The site considered here, on a thioredoxin family protein from Mycoplasma sp. Ms02 (the sequence may be one domain of it), poses a mixed chemical problem. At its centre lie the target's Trp27 and Cys28, part of the Cys-X-X-Cys motif through which thioredoxins carry out their redox chemistry. Around them are the hydrophobic Ile54, Ile69 and Leu85, the polar Asn26, Asn30 and Asn32, and the charged Asp55, Lys58, Glu59 and Lys62. A binder must therefore cover an exposed aromatic ring and its greasy neighbours while also satisfying polar groups and charges at the rim.

The target sequence was: MIKEANEINVDVELSTGRKVLVFYANWCGNCNMYKPVLEEYSAKSGVDVIRANIDTEKELVKQFEVQSIPATFIFENGRRVKNFLGYKPLSELETLNPVEACDICNLAIECYCKQC

The binder was a nanobody, numbered here sequentially along its chain and not by an antibody scheme. The starting sequence was: QVQLQESGGGLVQAGGSLRLSCAASGNTSGIDGMGWYRQAPGKERELVAGIESDGTTNYADSVKGRFTISRDNAKNTVYLQMNSLKPEDTAVYYCAVLKLVDERYGIHRRYWGQGTQVTVSS

Predicted complex (target, then binder):
Amino acid sequence: MIKEANEINVDVELSTGRKVLVFYANWCGNCNMYKPVLEEYSAKSGVDVIRANIDTEKELVKQFEVQSIPATFIFENGRRVKNFLGYKPLSELETLNPVEACDICNLAIECYCKQC
Amino acid sequence: QVQLQESGGGLVQAGGSLRLSCAASGNTSGIDGMGWYRQAPGKERELVAGIESDGTTNYADSVKGRFTISRDNAKNTVYLQMNSLKPEDTAVYYCAVLKLVDERYGIHRRYWGQGTQVTVSS
């Protein structure tokens, strides 16, 4: 399912399973075109996609140090495992399965996905 | 880098009108969305209105019906027509643009102007 984040719900939403957090703005054309791609990904994979509007979720923007959009952060059971900038087509999103998403972060007891 | 210059701010009585302009210069390649934000004393900066390159607009609920955003793509200029002004509209108004900085992946970065003061007296 695709959902809208706020500071109240985001910790709970990201705490279990695989979750995808995407930062966007309403007046960002490529972000708006990305939404249906993310909806299709979520429907096919069962992965929840949480969207954060950078104009309303300012504390999340600071916490995640978002300077460019769209920006994506992937979580496994409440832990960041990967992040990237820009959109990915559906075929690339589908290749972000748990095995691929964990390869870099599995090499360390701490996952440094903000450094990826 | 891109430079944004706002103009048109000032002092106006409640019920009055102002027209803000913002011209982008310098590195203007990839400008996509353009918009206006405002920051009142003691408050966080908020989006007032945004406009995409195709003319699609978005407004804060507090300004719908009173403010109109428009753009001139040839001049890289965005405008905000502010009518029926209220004391609550008093703020520093900031121009912003979203520049497409990576076309392959659709990556945008937001750039800010220096701001222009709008003061609405009762």

In the starting model, Tyr37 and Leu47 of the nanobody framework packed on the target's Trp27 and Asp55, and Glu44 paired with Lys58. From the third binding loop (CDR3), Leu98 covered Trp27, Cys28 and Ile69, Tyr105 and His108 made backbone hydrogen bonds to Tyr87 and Ile69, and Arg110 formed a salt bridge with Asp55. Structures and outcomes alike were computed: each verdict below condenses a prediction model's view of the interface, and none was measured at the bench. Each trial was compared with the best design so far, called the template.

The first trial combined two mutations, asparagine in place of Asp32 and valine in place of Ile107. For this pair, the model expected binding to hold, and the template was kept. Asp32, in the first binding loop (CDR1), had only approached the target's Gly29 and Asn30, and Asn32 made no lasting contact either. Ile107, in CDR3, had packed on Leu85 and Gly86; the shorter valine kept Leu85 only, while the binder's Tyr105 took up a contact with Gly86. His108 lost its contact with Cys28. Valine is smaller than isoleucine but equally hydrophobic, which may be why so little changed.

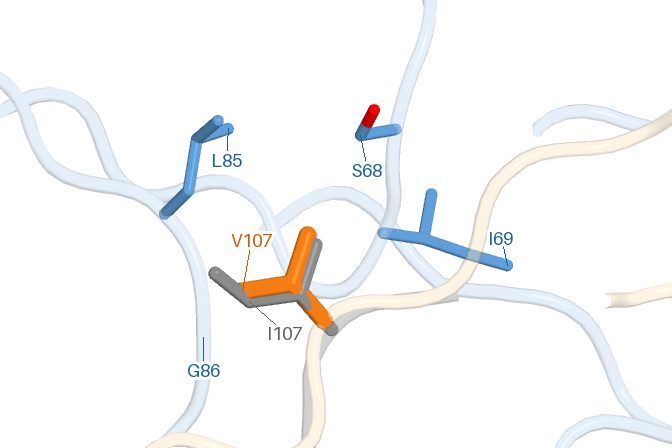
Valine in place of Ile107 (old side chain gray, new one orange), with the target's Ser68, Ile69, Leu85 and Gly86 in blue. The close-ups each come from a single predicted structure, whose polar contacts are dashed; the description keeps to bonds found in a majority of the models.

The next trial placed threonine at Arg109, also in CDR3. Should the binder carry this mutation, its affinity for the target was predicted to hold steady, so the template again stood. Arg109 had come near the target's Gln67 and Ser68 without settling on either, whereas Thr109 formed a hydrogen bond to Ser68. A small hydroxyl side chain suits a serine neighbour, but the gain was probably offset by the loss of the longer, charged arginine.

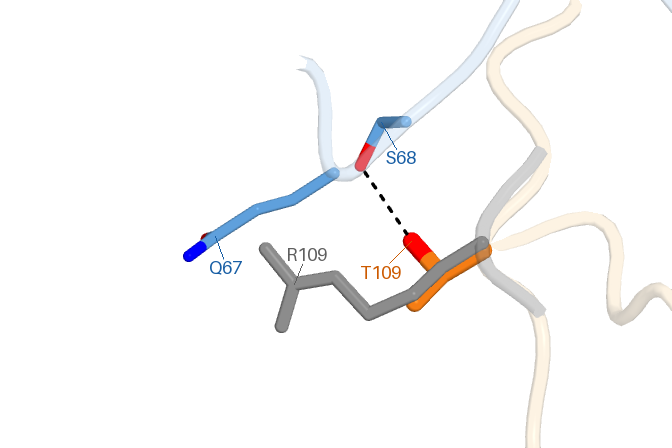
Threonine in place of Arg109, near the target's Gln67 and Ser68.

The third trial introduced histidine in place of Asn58, in the second binding loop (CDR2). Following this mutation, the binder was predicted to bind the target more strongly, and His58 was carried into the template. Asn58 had made only a marginal approach to the target's Asn26. The histidine side chain hydrogen-bonded to the backbone of Asn26 and packed on both Asn26 and Trp27. Histidine is both aromatic and polar, so it could plausibly serve the tryptophan and the neighbouring backbone together.

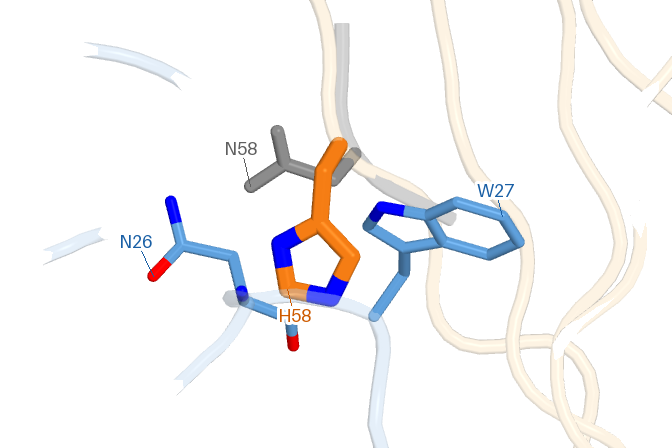
Histidine in place of Asn58, beside the target's Asn26 and Trp27.

On this new template, the fourth trial paired histidine in place of Gly33, in CDR1, with tryptophan in place of Leu98. With both in place, the binder was predicted to underperform the running best by a wide margin, and neither was kept. His33 packed on the target's Trp27, where Gly33 had hardly reached it. Trp98 touched Trp27, Ile54, Gln67, Ser68 and Ile69 but gave up Leu98's contact with Cys28. Elsewhere, Asp32 lost a hydrogen bond to the backbone of Gly29, and Tyr37 lost both its packing on Trp27 and its hydrogen bond to Asp55. Two bulkier side chains may have displaced these neighbours, though the pair alone could not show which was responsible.

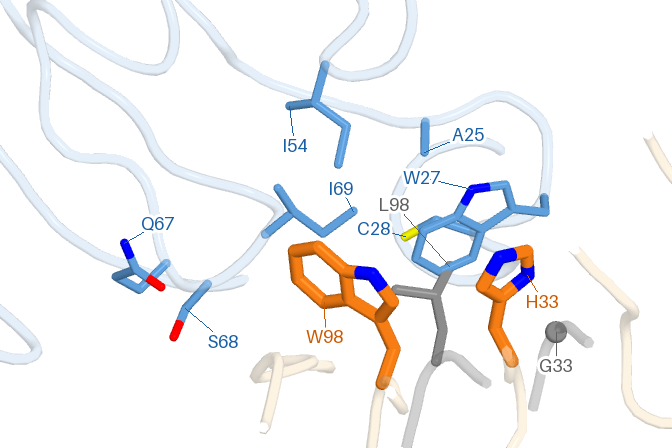
Tryptophan in place of Leu98 and histidine in place of Gly33, with the target's Ala25, Trp27, Cys28, Ile54, Gln67, Ser68 and Ile69.

The fifth trial tested histidine in place of Gly33 by itself. Against the target, this variant was predicted to perform worse than the running best, and the template stayed as it was. His33 again packed on the target's Trp27, and Arg110 gained contacts with Trp27 and Ile54. Yet Asp32 once more lost its hydrogen bond to Gly29, and Tyr37 its packing on Trp27. The likely reading is that a side chain at this position cost more in disturbed neighbours than it earned on the tryptophan.

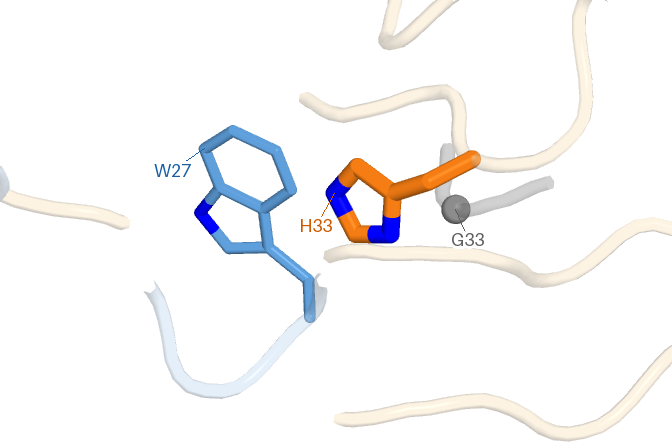
Histidine in place of Gly33, next to the target's Trp27.

Threonine in place of Arg109 then returned, now on the template bearing His58. For this mutation, the model expected binding to hold, and Arg109 was retained. In this template Arg109 already hydrogen-bonded to the target's Ser68, and Thr109 did the same. One polar contact replaced another, which fits the absence of any clear change.

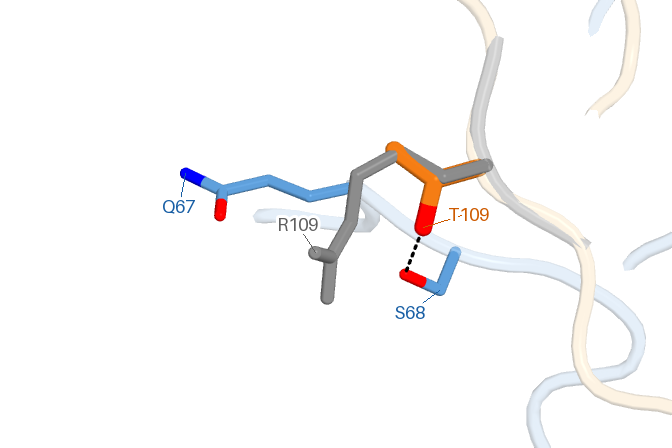
Threonine in place of Arg109 on the later template, near the target's Gln67 and Ser68.

The seventh trial joined tyrosine in place of Gly106 to alanine in place of Arg110, both in CDR3. Should the binder carry both, its affinity for the target was predicted to hold steady, and the template was unchanged. Gly106 had lain near the target's Asn30, Ile69 and Pro70; Tyr106 packed on Asn30 and Tyr87. Ala110, with no charge, lost Arg110's salt bridge with Asp55. The new aromatic contacts may have compensated for the lost ion pair, but the two effects were not separated.

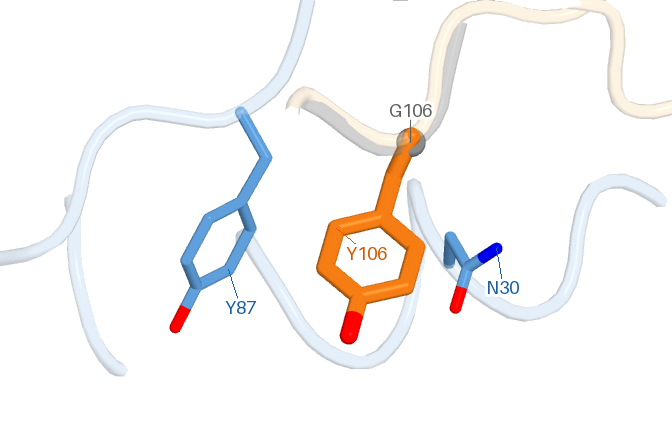
Tyrosine in place of Gly106, with the target's Asn30 and Tyr87.

Valine in place of Asp32 was next tried together with leucine in place of Tyr105. Following these mutations, the binder was predicted to bind the target much more weakly, and the template was kept. Asp32 had hydrogen-bonded through its side chain to the backbone of the target's Gly29; Val32 found no lasting contact. Leu105 preserved the backbone hydrogen bond to Tyr87. Valine cannot make a side-chain hydrogen bond, so the loss at position 32 is a reasonable suspect, although leucine's contribution remains unknown.

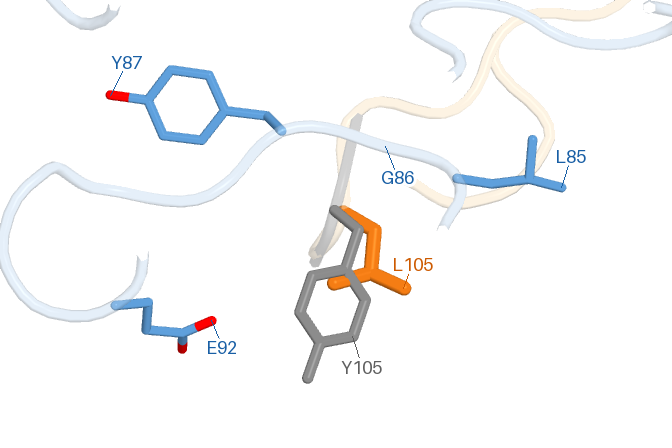
Leucine in place of Tyr105, with the target's Leu85, Gly86, Tyr87 and Glu92.

The ninth trial combined isoleucine in place of Gly33 with proline in place of Arg109. With both in place, the binder was predicted to underperform the running best by a large margin, and the template remained. The model could not place either new side chain reliably, so their contacts offer no dependable explanation. Proline restricts the backbone and isoleucine adds bulk where glycine had none; either might have disturbed its loop.

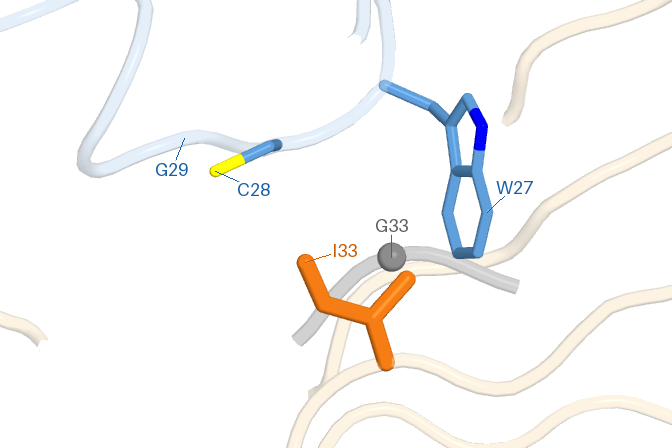
Isoleucine in place of Gly33, near the target's Trp27, Cys28 and Gly29.

In the following trial, serine replaced Gly35, at the end of CDR1. Against the target, the serine variant was predicted to perform worse than the running best, and glycine was kept. Gly35 had come close to the target's Trp27 without a firm contact. Ser35 packed on it, as did Arg110. These added contacts do not explain the poorer result; even a small side chain may have been too large for the space.

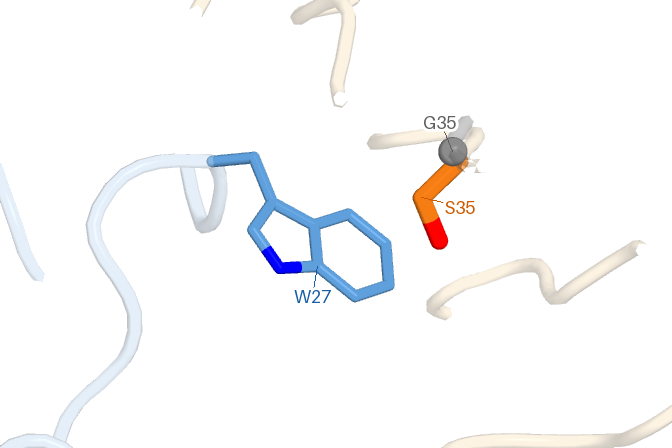
Serine in place of Gly35, beside the target's Trp27.

The eleventh trial coupled isoleucine in place of Asp32 with histidine in place of Tyr105. For this pair, the model expected binding to fall sharply, and the template stood. Ile32 merely neared the target's Cys28 and lost the hydrogen bond to Gly29. His105 kept the backbone bond to Tyr87, and His108 gained a side-chain bond to the backbone of Ile69. However, Arg45 lost its backbone hydrogen bond to Lys58, and Glu52 its hydrogen bond to Asn32. As with valine, a hydrophobic side chain at position 32 could not replace the polar contact of aspartate, though the second mutation again clouds the inference.

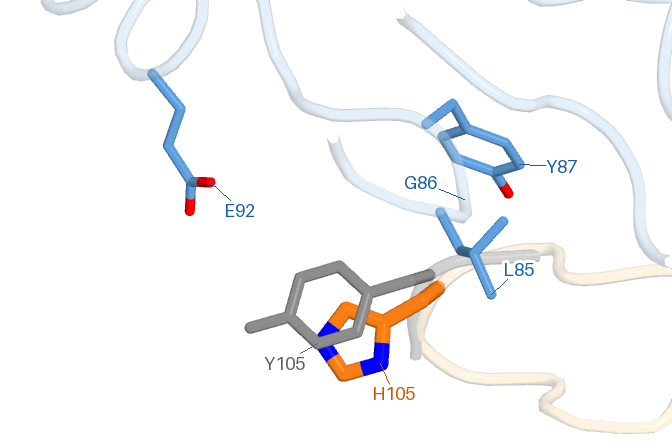
Histidine in place of Tyr105, with the target's Leu85, Gly86, Tyr87 and Glu92.

Glutamine in place of His58 and glycine in place of Val97, in CDR3, formed the next trial. Should the binder carry both, its affinity for the target was predicted to fall markedly, and His58 and Val97 were retained. Gln58 lost the hydrogen bond to Asn26 and the packing on Asn26 and Trp27. Gly97 lost Val97's slight approach to Trp27, and Asp32 its bond to Gly29, while Tyr105 gained a contact with Gly86. Glutamine is polar but not aromatic, which may explain part of the loss; the share due to glycine is unresolved.

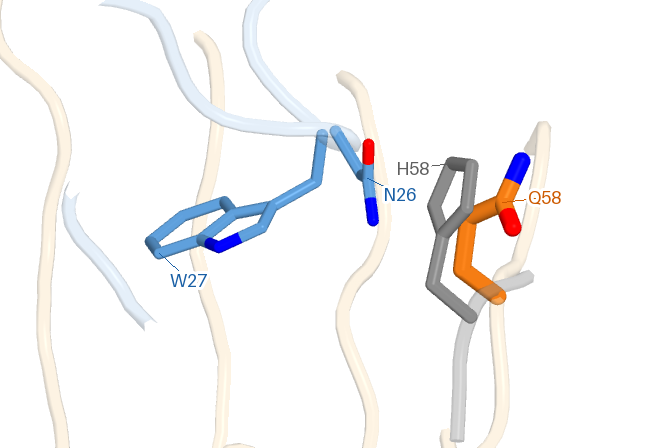
Glutamine in place of His58, near the target's Asn26 and Trp27.

The thirteenth trial brought together tryptophan in place of Leu98 and leucine in place of His108. Following these mutations, the binder was predicted to bind the target more strongly, and both entered the template. Trp98 packed on the target's Ala25, Trp27, Cys28, Ile54 and Ile69, a broader set than leucine had covered. Leu108 packed on Cys28 and Ile69 and kept the backbone hydrogen bond to Ile69, but gave up His108's contacts with Asn30. Larger hydrophobic cover over a largely hydrophobic patch is a plausible reason, shared between the two mutations.

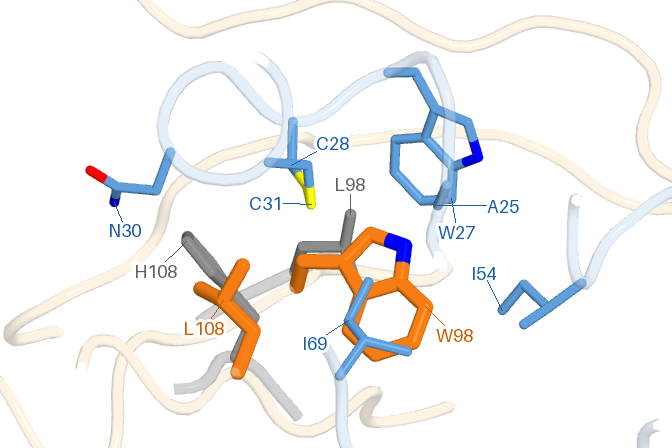
Leucine in place of His108 and tryptophan in place of Leu98, with the target's Ala25, Trp27, Cys28, Asn30, Cys31, Ile54 and Ile69.

On the updated template, isoleucine in place of Leu108 was combined with alanine in place of Arg109. With both in place, the binder was predicted to underperform the running best by far, and neither was kept. Ile108 still packed on the target's Cys28, exchanged Ile69 for Asn30 in its side-chain packing, and held the backbone bond to Ile69. Ala109 remained only near Ser68. These modest shifts do not account for so large a fall.

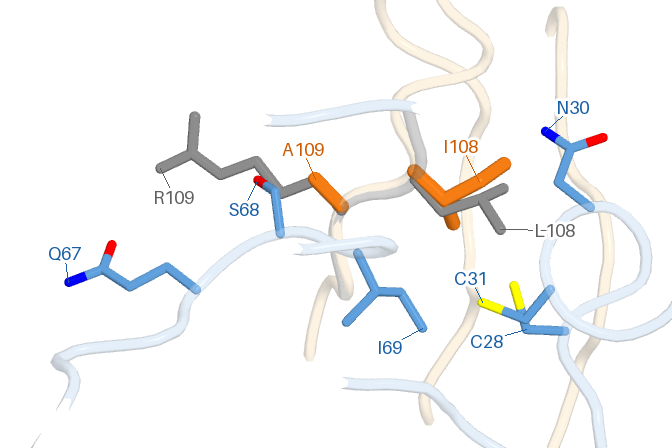
Isoleucine in place of Leu108 and alanine in place of Arg109, with the target's Cys28, Asn30, Cys31, Gln67, Ser68 and Ile69.

The next trial set asparagine in place of Gly33 alongside isoleucine in place of Leu108. Against the target, this variant was predicted to perform far worse than the running best, and the template was unchanged. Asn33 packed on the target's Trp27, but Ile108 kept only its backbone bond to Ile69. Asp32 lost its bond to Gly29, and Tyr37 its packing on Trp27 and Asp55. The same neighbours had suffered with His33, so added bulk at position 33 may again have contributed.

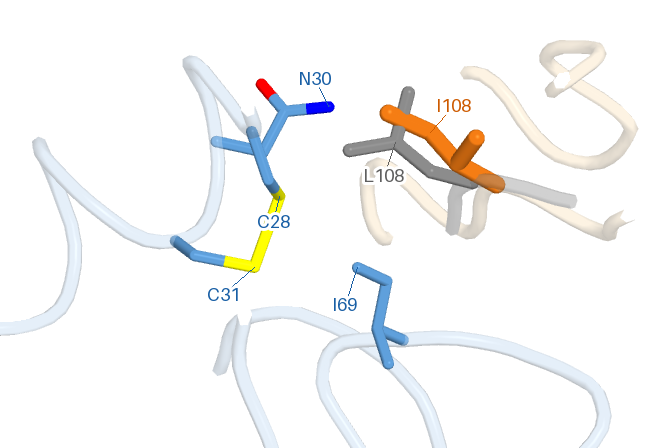
Isoleucine in place of Leu108, with the target's Cys28, Asn30, Cys31 and Ile69.

Threonine in place of Glu52, in CDR2, was then tried with lysine in place of Tyr105. For this pair, the model expected binding to rise, and both mutations were carried into the template. Thr52 kept the packing on the target's Trp27 but lost Glu52's contact with Cys28 and hydrogen bond to Asn32. Lys105 retained the backbone bond to Tyr87, while Leu108 lost its contact with Cys28. The contacts, fewer overall, do not explain the gain; removing a negative charge that had no positive partner on the target may have helped.

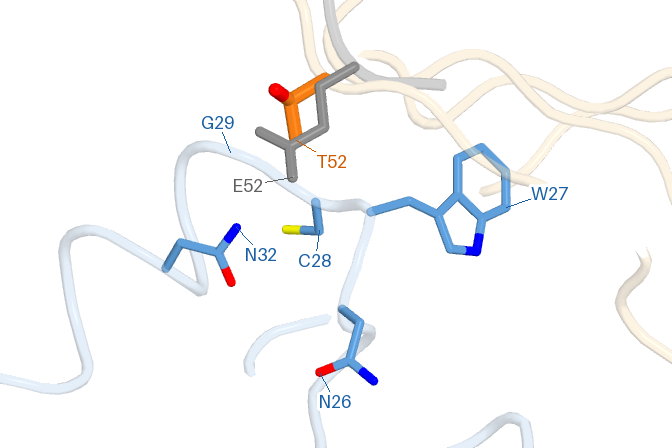
Threonine in place of Glu52, with the target's Asn26, Trp27, Cys28, Gly29 and Asn32.

On that template, threonine in place of Val97 was joined to isoleucine in place of Leu108. Should the binder carry both, its affinity for the target was predicted to fall greatly, and the template was retained. Thr97, like Val97, only skirted the target's Trp27. Ile108 matched leucine's packing on Asn30 and its backbone bond to Ile69. The one recorded loss lay elsewhere, in the salt bridge between Glu44 and Lys62, which seems too little to explain the whole drop.

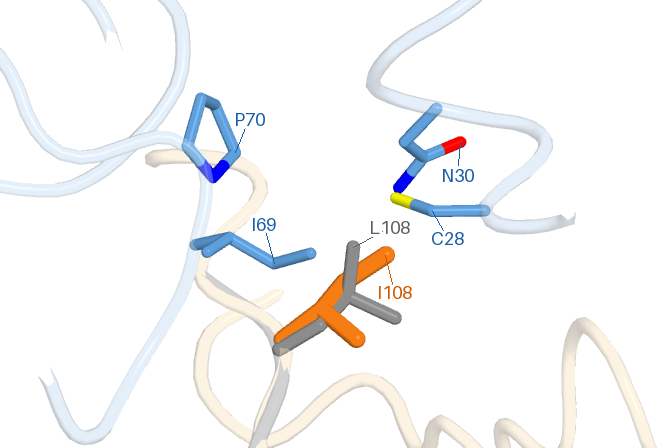
Isoleucine in place of Leu108 on the later template, with the target's Cys28, Asn30, Ile69 and Pro70.

The best design overall was thus the template carrying Thr52, His58, Trp98, Lys105 and Leu108, predicted to bind far more strongly than the starting nanobody, with a confidently modelled interface. Its sequence was: QVQLQESGGGLVQAGGSLRLSCAASGNTSGIDGMGWYRQAPGKERELVAGITSDGTTHYADSVKGRFTISRDNAKNTVYLQMNSLKPEDTAVYYCAVWKLVDERKGILRRYWGQGTQVTVSS

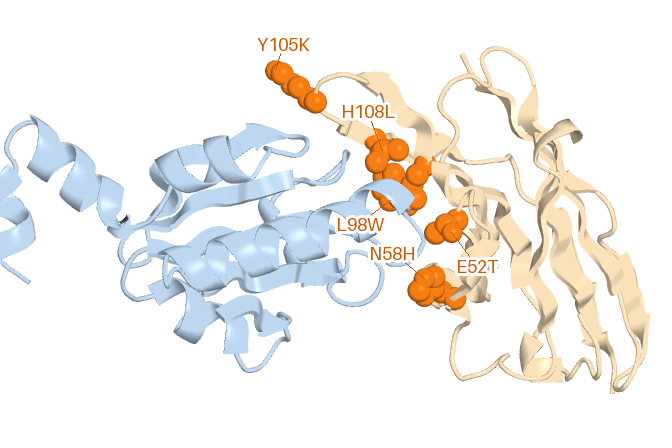
The whole final complex, with the target in pale blue, the binder in pale orange, and the side chains that differ from the start as orange spheres.

Taken together, the predictions favor a binder that covers the target's Trp27 from several sides. Position 58 favors an aromatic side chain that can also hydrogen-bond, as histidine did with Asn26. Position 98 favors a broad hydrophobic one, although tryptophan succeeded only beside Leu108 and failed beside His33. At position 108 leucine is favored over isoleucine, which accompanied a large fall each time it appeared, always with a second mutation. Position 32 calls for a polar side chain: aspartate reached the backbone of Gly29, asparagine was tolerated in the starting design, and valine and isoleucine coincided with large losses.

Positions 33 and 35 are best left as glycine, since histidine at 33 and serine at 35 each weakened predicted binding on their own despite touching Trp27. At position 105 the backbone bond to Tyr87 survived every substitution, so it cannot explain why lysine fared well and leucine and histidine did not; their partner mutations differed too. Position 52 appears to accept a small, uncharged threonine, and position 109 accepts arginine or threonine. The salt bridge from Arg110 to Asp55 persists in the final model, but its loss was tolerated when Tyr106 was present. Above all, an added contact was no guarantee of a better prediction: what the predictions favor is hydrophobic cover over Trp27 and its neighbours that leaves the surrounding polar contacts and the glycines of the first loop undisturbed.